# Fitting a nanobody to a helical site on a DUF4296 protein

How can a binder cover exposed hydrocarbon without stranding the charged groups beside it? That is the problem posed by this site on a DUF4296 domain-containing protein from a Bacteroidales bacterium, where leucines and isoleucines lie among acidic and basic side chains on a mostly helical surface. Burying nonpolar groups is generally favorable, while burying a charge without a partner is costly.

The target sequence is: MESKNRLVIVFFVVVTLLFSCNKKQKEIPAEIIQKDSMVNIIVDLHLADAILLNPLTQSKISDISSNRLYKTVLDKYNITRERFNKSIDYYAETPAVLDSIYDKVIEQLSLIESKGYNDSLQIK

The starting nanobody is: EVQLVESGGGLVRAGGSLRLSCAASLRTPGLGFVIDGWFRQDPGKEREFVAAIIEGLGLKSYPDSVKGRFTISKDNARNAVYLQMNNLKPEDTAVYYCAVAPFNLASNPVGEYWGQGTQVTVSS

Predicted structure:
């Protein structure tokens, strides 16, 4: 009786471990944009916002609109607004993952701003 | 310092074509999006927007007065911006300036760079 109970317990533990080992993490669905691509797209959307706020755009180049800019960004990556929004929702289900994406976005924007500022100045 | 040099201006009959070039003396500002533009000015008047392209996206913008006749383009290899002007009219007569406006992600002002201008004269 004791040996049968140990065998059943061992079998249950092994089966549980096998299910845990074979239980795949939820694979990213094909329609969800990969994290590295999400970083690049979000960076470009923030740069588009900066273009809209540029005084030259607001005062002299009135034909540039947010709809045109955002569409152009998404077209660069061959993605739809719907797929982008769905991907945001997917990653937001795990706040730590969304935070890691946005940490990289902030890092990239800071690098772009610093290098863009230095490159636009005369260095003498 | 960044210097912008326009070339390709001159005298042309109505209905003719000209191609303006704008070359920068230093590398392209910024790692992200940059506004390249063409403006024109009659003496005693304010500069009028003619064409813009957003580097990084290739988005082009034109006022109705030149739409369909003028085309802006960027040659990244040469770091040069072009304005192809077709079906020229006497009212297109002006000094043409190129401009480069780096993006601005923060409140810090980022300079606009302007060329010295090139004369375009369209005779009847």
């Amino acid at each position: 009786m004791e040996s049968k109970n140990r065998l059943v317990i061992v079998f249950f533990v092994v089966v549980t471990l096998l299910f845990s080992c074979n239980k795949k993490q939820k694979e990213i669905p094909a329609e969800i944009i990969q994290k590295d691509s999400m970083v690049n797209i979000i960076v470009d959307l923030h740069l588009a916002d900066a273009i809209l706020l540029n005084p030259l755009t607001q005062s002299k180049i009135s034909d540039i609109s947010s709809n045109r800019l955002y569409k152009t960004v998404l077209d660069k990556y061959n993605i739809t607004r719907e797929r982008f929004n769905k991907s945001i929702d997917y990653y937001a289900e795990t706040p730590a993952v969304l935070d890691s994406i946005y940490d990289k976005v902030i890092e990239q924007l800071s690098l772009i701003e610093s290098k863009g500022y230095n490159d636009s100045l005369q260095i003498k | 310092e960044v210097q912008l040099v326009e070339s390709g201006g001159g005298l042309v009959r109505a209905g003719g074509s000209l191609r303006l070039s704008c070359a920068a003396s230093l590398r392209t500002p910024g790692l992200g999006f940059v506004i390249d533009g063409w403006f024109r000015q009659d003496p005693g008047k304010e500069r009028e927007f003619v064409a813009a392209i957003i580097e990084g996206l290739g988005l082009k913008s034109y006022p109705d007065s030149v739409k369909g006749r003028f085309t802006i383009s960027k040659d990244n290899a040469r770091n040069a911006v072009y304005l192809q002007m077709n079906n020229l009219k006497p009212e297109d007569t002006a000094v043409y300036y190129c401009a480069v406006a780096p993006f601005n992600l923060a409140s810090n002002p980022v300079g606009e760079y302007w060329g010295q201008g090139t004369q375009v004269t369209v005779s009847s």

Nothing here comes from experiment: the structures and binding effects are all computed predictions. Residues are numbered sequentially along each chain, not by an antibody scheme. Each step makes swaps in the binder and is compared with the template, the best design up to that point.

## G56R + L105P

What do an arginine in CDR2 and a proline in CDR3 do? The pair is predicted to bind better and becomes the template.

Binder G56 only grazes target K76. R56 forms a salt bridge with target D44, lies against L47 and makes a backbone hydrogen bond to K76, despite their like charges. Binder position 105 trades target E113 for L47 and L109, plausibly better company for a nonpolar ring. The pose also shifts, so neither swap can claim the gain alone.

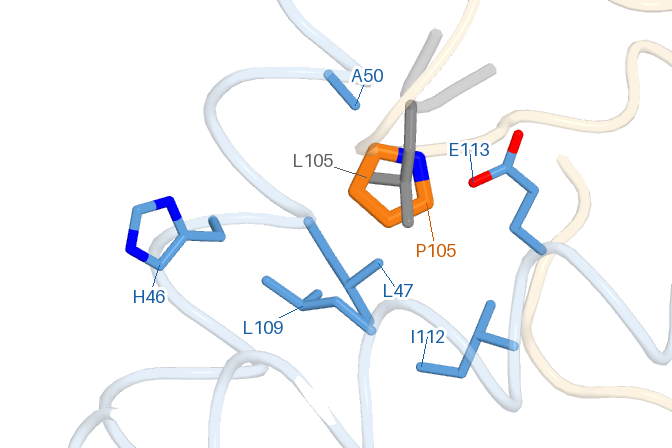
L105P near target L47, L109 and E113, with the old side chain gray, the new one orange and target residues blue. In every panel, a dashed line is a polar contact in that particular model; some don't hold up in repeat predictions, and the text doesn't count them.

## S61Y + P102G

How does a larger residue in CDR2 combine with a flexible one in CDR3? This design is predicted to bind far worse.

Binder S61 hydrogen-bonds to target D63 and R68, whereas tyrosine keeps only the packing against I64. Binder position 102 skims target N54 either way, but glycine may loosen a loop that proline restrains. Either swap could be responsible.

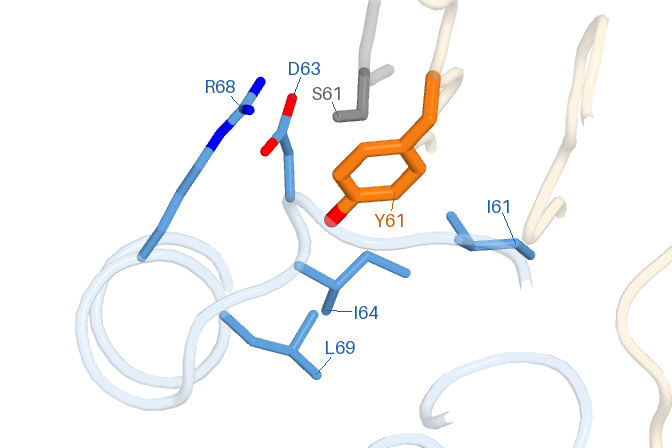
S61Y beside target D63, I64 and R68.

## L59F + S61D + E112D

What about an aromatic ring and an acid in CDR2, with a shorter acid in CDR3? By the model, the variant is less likely to bind.

Binder F59 adds target R68 and L69 to the leucine's contacts with I64 and T72. Binder D61 gains a salt bridge to target R68 but loses serine's hydrogen bonds, and may be repelled by target D63. Binder position 112 remains marginal. New contacts alone do not guarantee a better design.

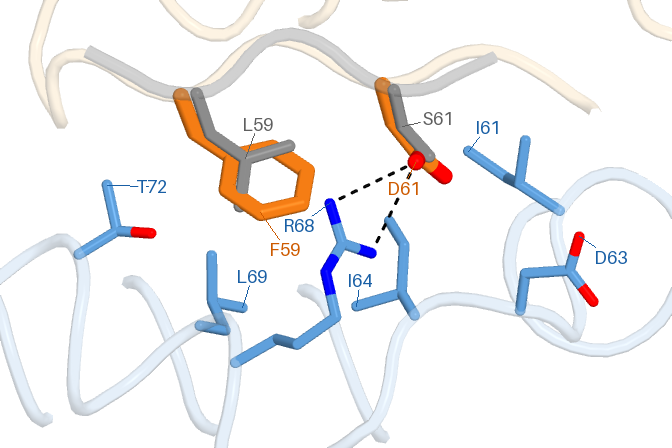
L59F and S61D among target D63, I64, R68, L69 and T72.

## A101R

How does arginine fare in place of this CDR3 alanine? It is predicted to bind far worse.

Binder A101 rests on target L56. The variant yields no reliable pose, so its contacts are unknown. A positive charge may be poorly suited to this nonpolar spot.

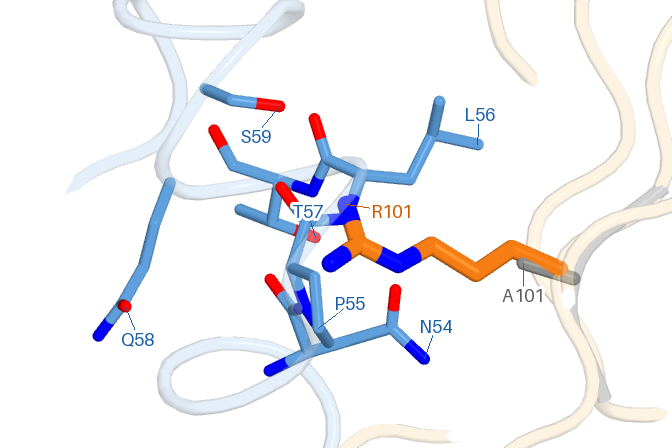
A101R laid onto the template's pose, near target N54, P55 and L56.

## A101W

And tryptophan at the same position? Predicted binding is about the same, so the template stays.

Binder W101 still rests on target L56, although binder F39 loses its own contact there. Since a large ring is tolerated, bulk alone seems unlikely to explain the arginine result.

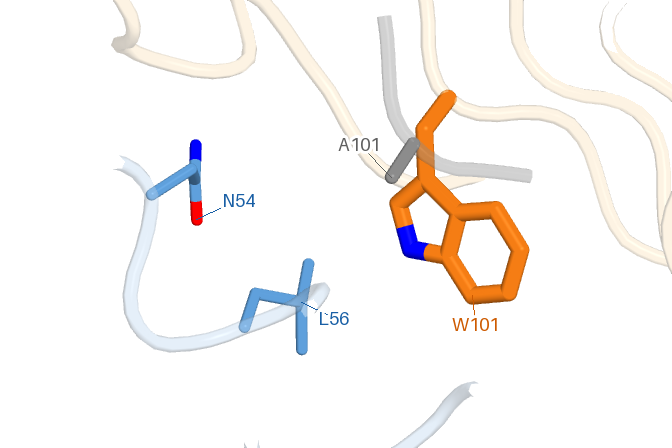
W101 from the A101W swap, with target N54 and L56.

## R27W + S61T

What follows from tryptophan in CDR1 and threonine in CDR2? The model finds little difference in binding, and the template is unchanged.

Binder R27 scarcely reaches target I123, and W27 finds no lasting partner. Binder T61 keeps the packing on target I64 and the hydrogen bond to R68, but not the bond to D63. A small hydroxyl side chain may be enough here.

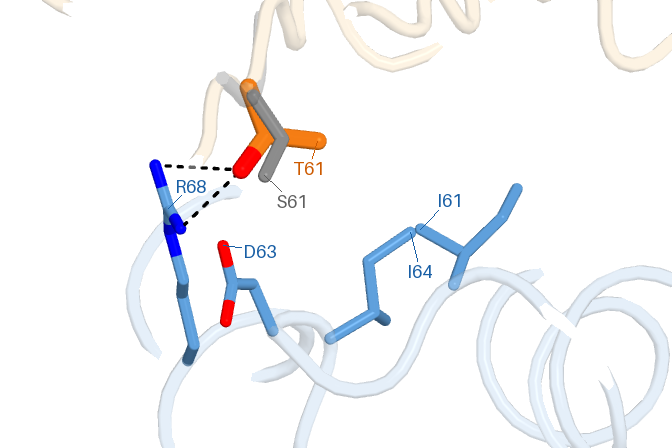
S61T next to target D63, I64 and R68.

## R56M + F103W + N104H

What happens with methionine in CDR2 and two different rings in CDR3? The combination is predicted to bind worse.

Binder M56 retains target L47 and the backbone bond to K76 but gives up the D44 salt bridge. Binder W103 leaves target I51 and reaches I112 and E113, while binder H104 adds a hydrogen bond to E113. With the pose shifting too, the cause cannot be isolated.

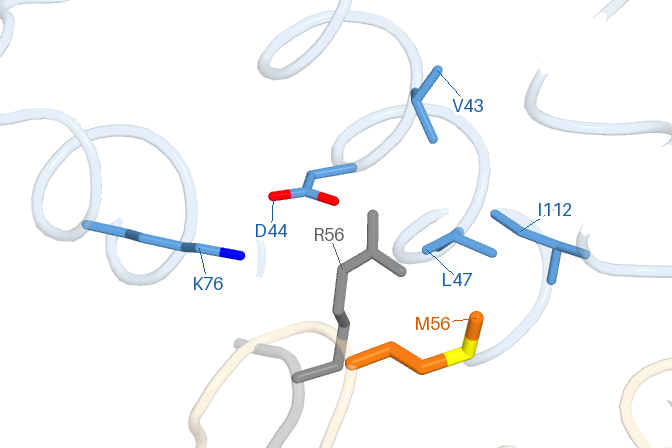
R56M near target D44, L47 and K76.

## P102H + P109I

What comes of replacing these two CDR3 prolines? The result is less likely to bind, by the model.

Binder P109 packs against target P55, and binder P102 lightly touches target N54. Neither replacement holds a steady contact. The loop may also lose some of the shape that proline's restricted backbone gives it.

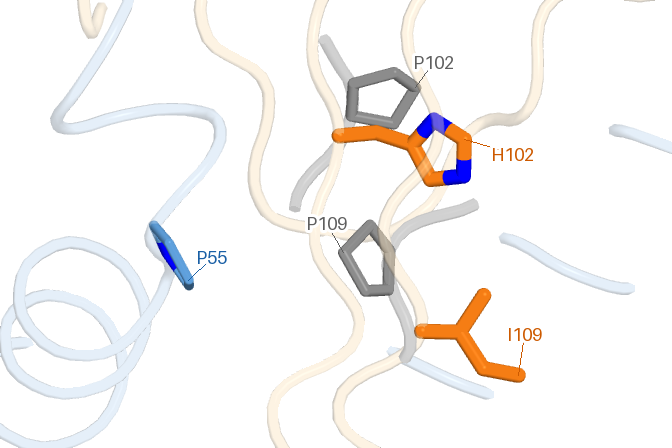
P109I and P102H, with target P55.

## R56I + L57F + P109I

How do three hydrophobic swaps across CDR2 and CDR3 fare? They are predicted to bind about as well as the template, which is kept.

Binder I56 holds only target L47, and binder I109 just brushes target P55. Binder F57 keeps the leucine's contacts with target D44, A48, I51 and V73 and adds L69. That packing may offset the losses; in any case, the salt bridge appears dispensable in this combination.

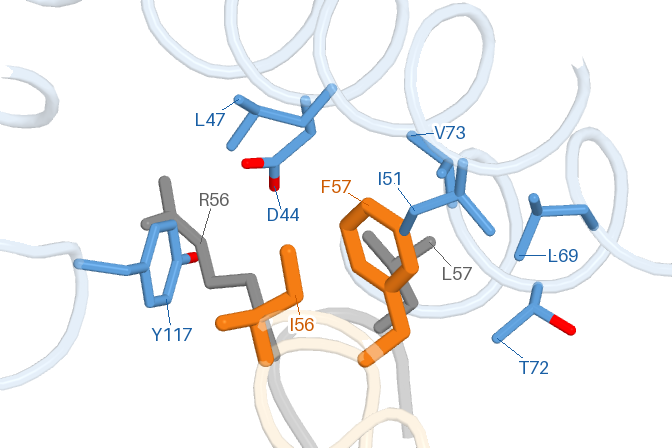
L57F and R56I among target D44, L47, I51, L69 and V73.

## L59S

What does serine do in place of this CDR2 leucine? Alone, it is predicted to bind worse.

Binder L59 packs against target I64 and T72, while serine barely reaches L69 and T72. Binder K60 and S61 also lose their hydrogen bonds to target R68, and S61 its bond to target D63. A substantial nonpolar side chain here probably steadies the neighboring polar contacts.

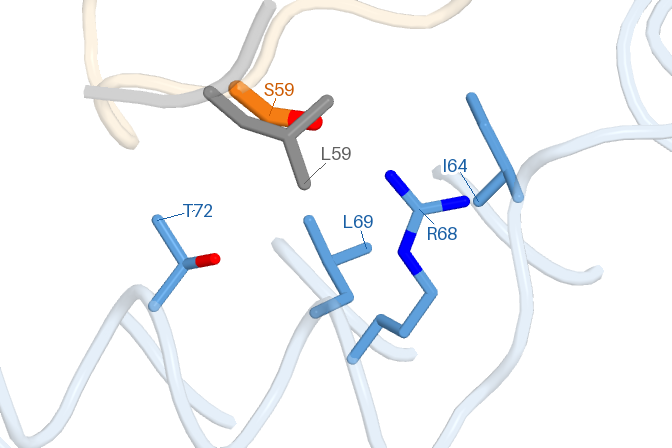
L59S facing target I64, R68, L69 and T72.

## F103I

Ring or branched chain at this CDR3 position? Isoleucine is predicted to bind better, and it enters the template.

Binder I103 keeps target A50 and I51 but lets go of L47. The contacts do not explain the gain, though a compact side chain may sit more comfortably against this helix.

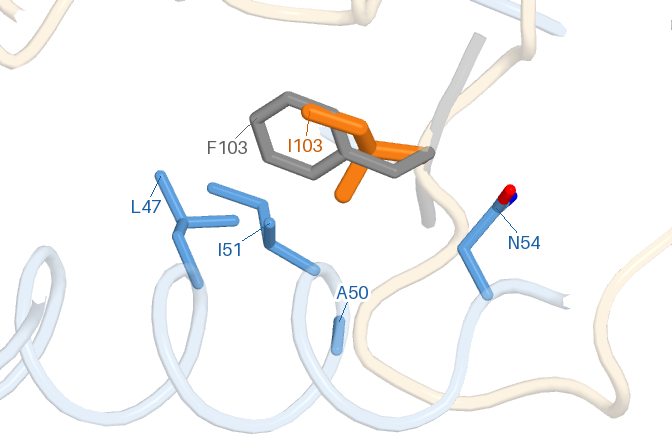
F103I against target L47, A50 and I51.

## P102K + I103E

What is the effect of adjacent opposite charges in CDR3? By the model, this design is far less likely to bind.

Binder K102 preserves the backbone hydrogen bond that P102 now makes to target N54. Binder E103 keeps target A50 but loses I51, and binder P105 and P109 lose target L109 and P55, respectively. An acid on a nonpolar patch is a plausible cause, as is the missing proline.

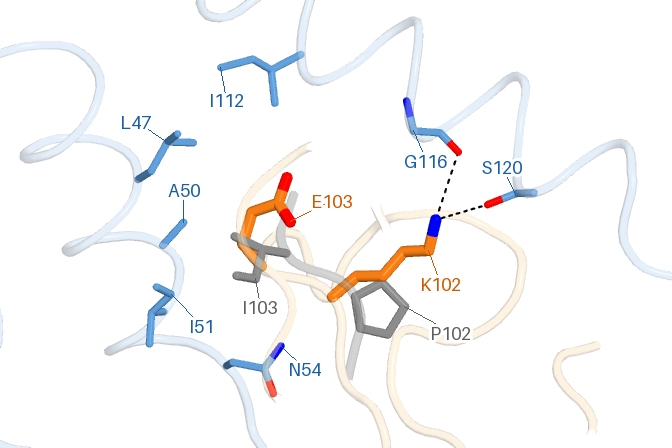
I103E and P102K near target A50, I51 and N54.

## L59F + A106L

What about larger nonpolar residues in both CDR2 and CDR3? This pair is predicted to bind better and is carried forward.

Binder F59 again spreads across target I64, R68, L69 and T72. Where binder A106 hardly meets target E113, L106 packs against L109 and S110 and makes a backbone hydrogen bond to E113. Both swaps extend the packing, so either may contribute. The earlier loss with L59F may therefore have come from its companions.

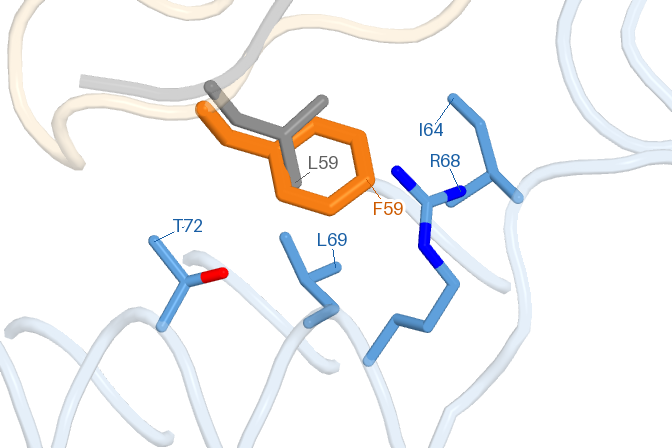
L59F across target I64, R68, L69 and T72.

## P105F + L106F + E112D

How does CDR3 respond to two phenylalanines and a shorter acid? Predicted binding hardly changes, and the template stands.

Binder F105 adds target H46 and A50, and binder F106 adds target I106. However, the pose moves, binder D112 draws back from target L56, and binder P109 loses target P55. The gains and losses may cancel.

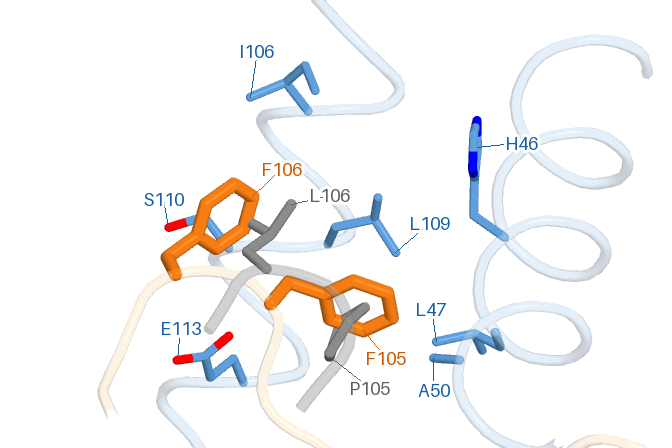
P105F and L106F near target H46, A50, I106, L109 and E113.

## F33I + G58R + N104R

What does one swap in each CDR bring? The trio is more likely to bind, by the model, and becomes the template.

Binder position 33 moves from target L47 and I51 to I112, while binder L57 picks up I51. Binder R58 packs against target K76, where glycine only grazed T72. Binder R104, like the asparagine, lies against target E113; the opposite charges may help, though no salt bridge appears. The credit cannot be divided.

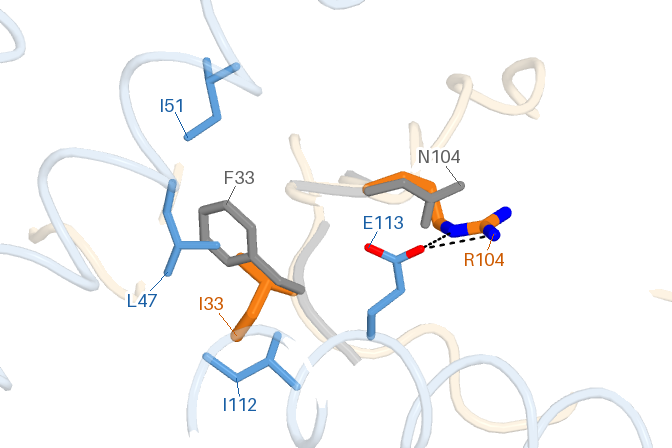
F33I and N104R near target L47, I51, I112 and E113.

## A101L + E112D

What do a leucine and an aspartate change in CDR3? The variant is predicted to bind about equally well and is not adopted.

Both binder positions leave target L56 as the pose shifts: L101 meets target I61, and D112 forms a salt bridge with target K60. Binder F39 loses target L56 and I61, so this looks like an even exchange.

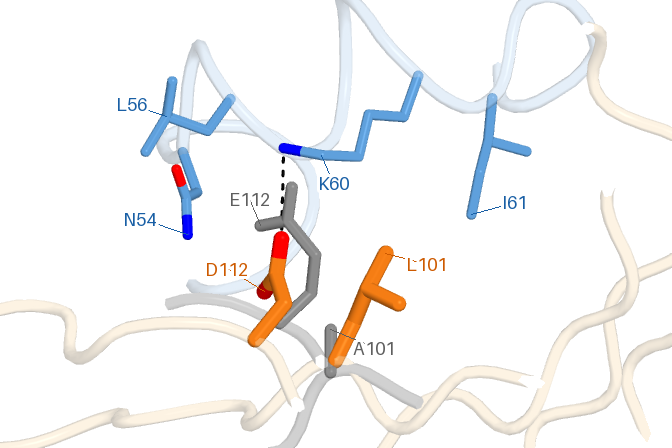
A101L and E112D near target L56, K60 and I61.

## The resulting design

The best design carries F33I + G56R + G58R + L59F + F103I + N104R + L105P + A106L. It is predicted to bind far better than the starting nanobody, with a confidently modelled interface.

Its sequence is: EVQLVESGGGLVRAGGSLRLSCAASLRTPGLGIVIDGWFRQDPGKEREFVAAIIERLRFKSYPDSVKGRFTISKDNARNAVYLQMNNLKPEDTAVYYCAVAPIRPLSNPVGEYWGQGTQVTVSS

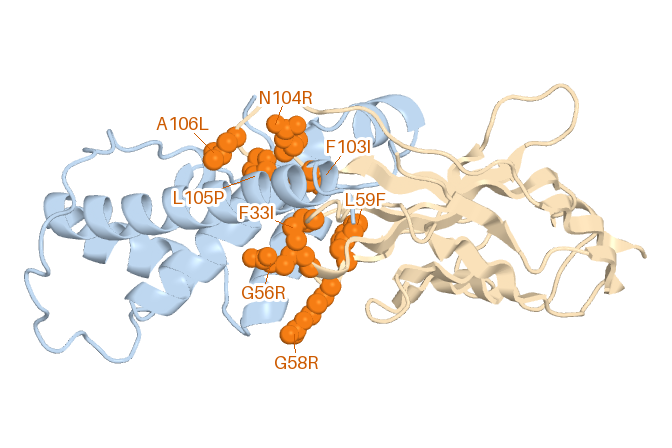
The final complex, with the target pale blue, the binder pale orange and the side chains that differ from the start as orange spheres.

## What this target wants

The predictions favor nonpolar cover for target L47, A50, I51 and L109, supplied by binder I103, P105 and L106, with isoleucine preferred to phenylalanine at 103. In CDR2, they favor leucine or phenylalanine at binder 57, against target A48 and V73, and at binder 59, against target I64 and T72. Target L56 accepts an uncharged residue at binder 101, with framework F39 and W114 alongside.

Around this core, the model favors serine or threonine at binder 61, near target R68. Arginines at binder 56, 58 and 104 suit the best design, near target D44, K76 and E113 respectively, though none is shown to help alone.

The predictions argue against arginine at binder 101 and serine at 59. With less certainty, because the swaps came in groups, they also disfavor an acid at 103, tyrosine or aspartate at 61, and replacing P102.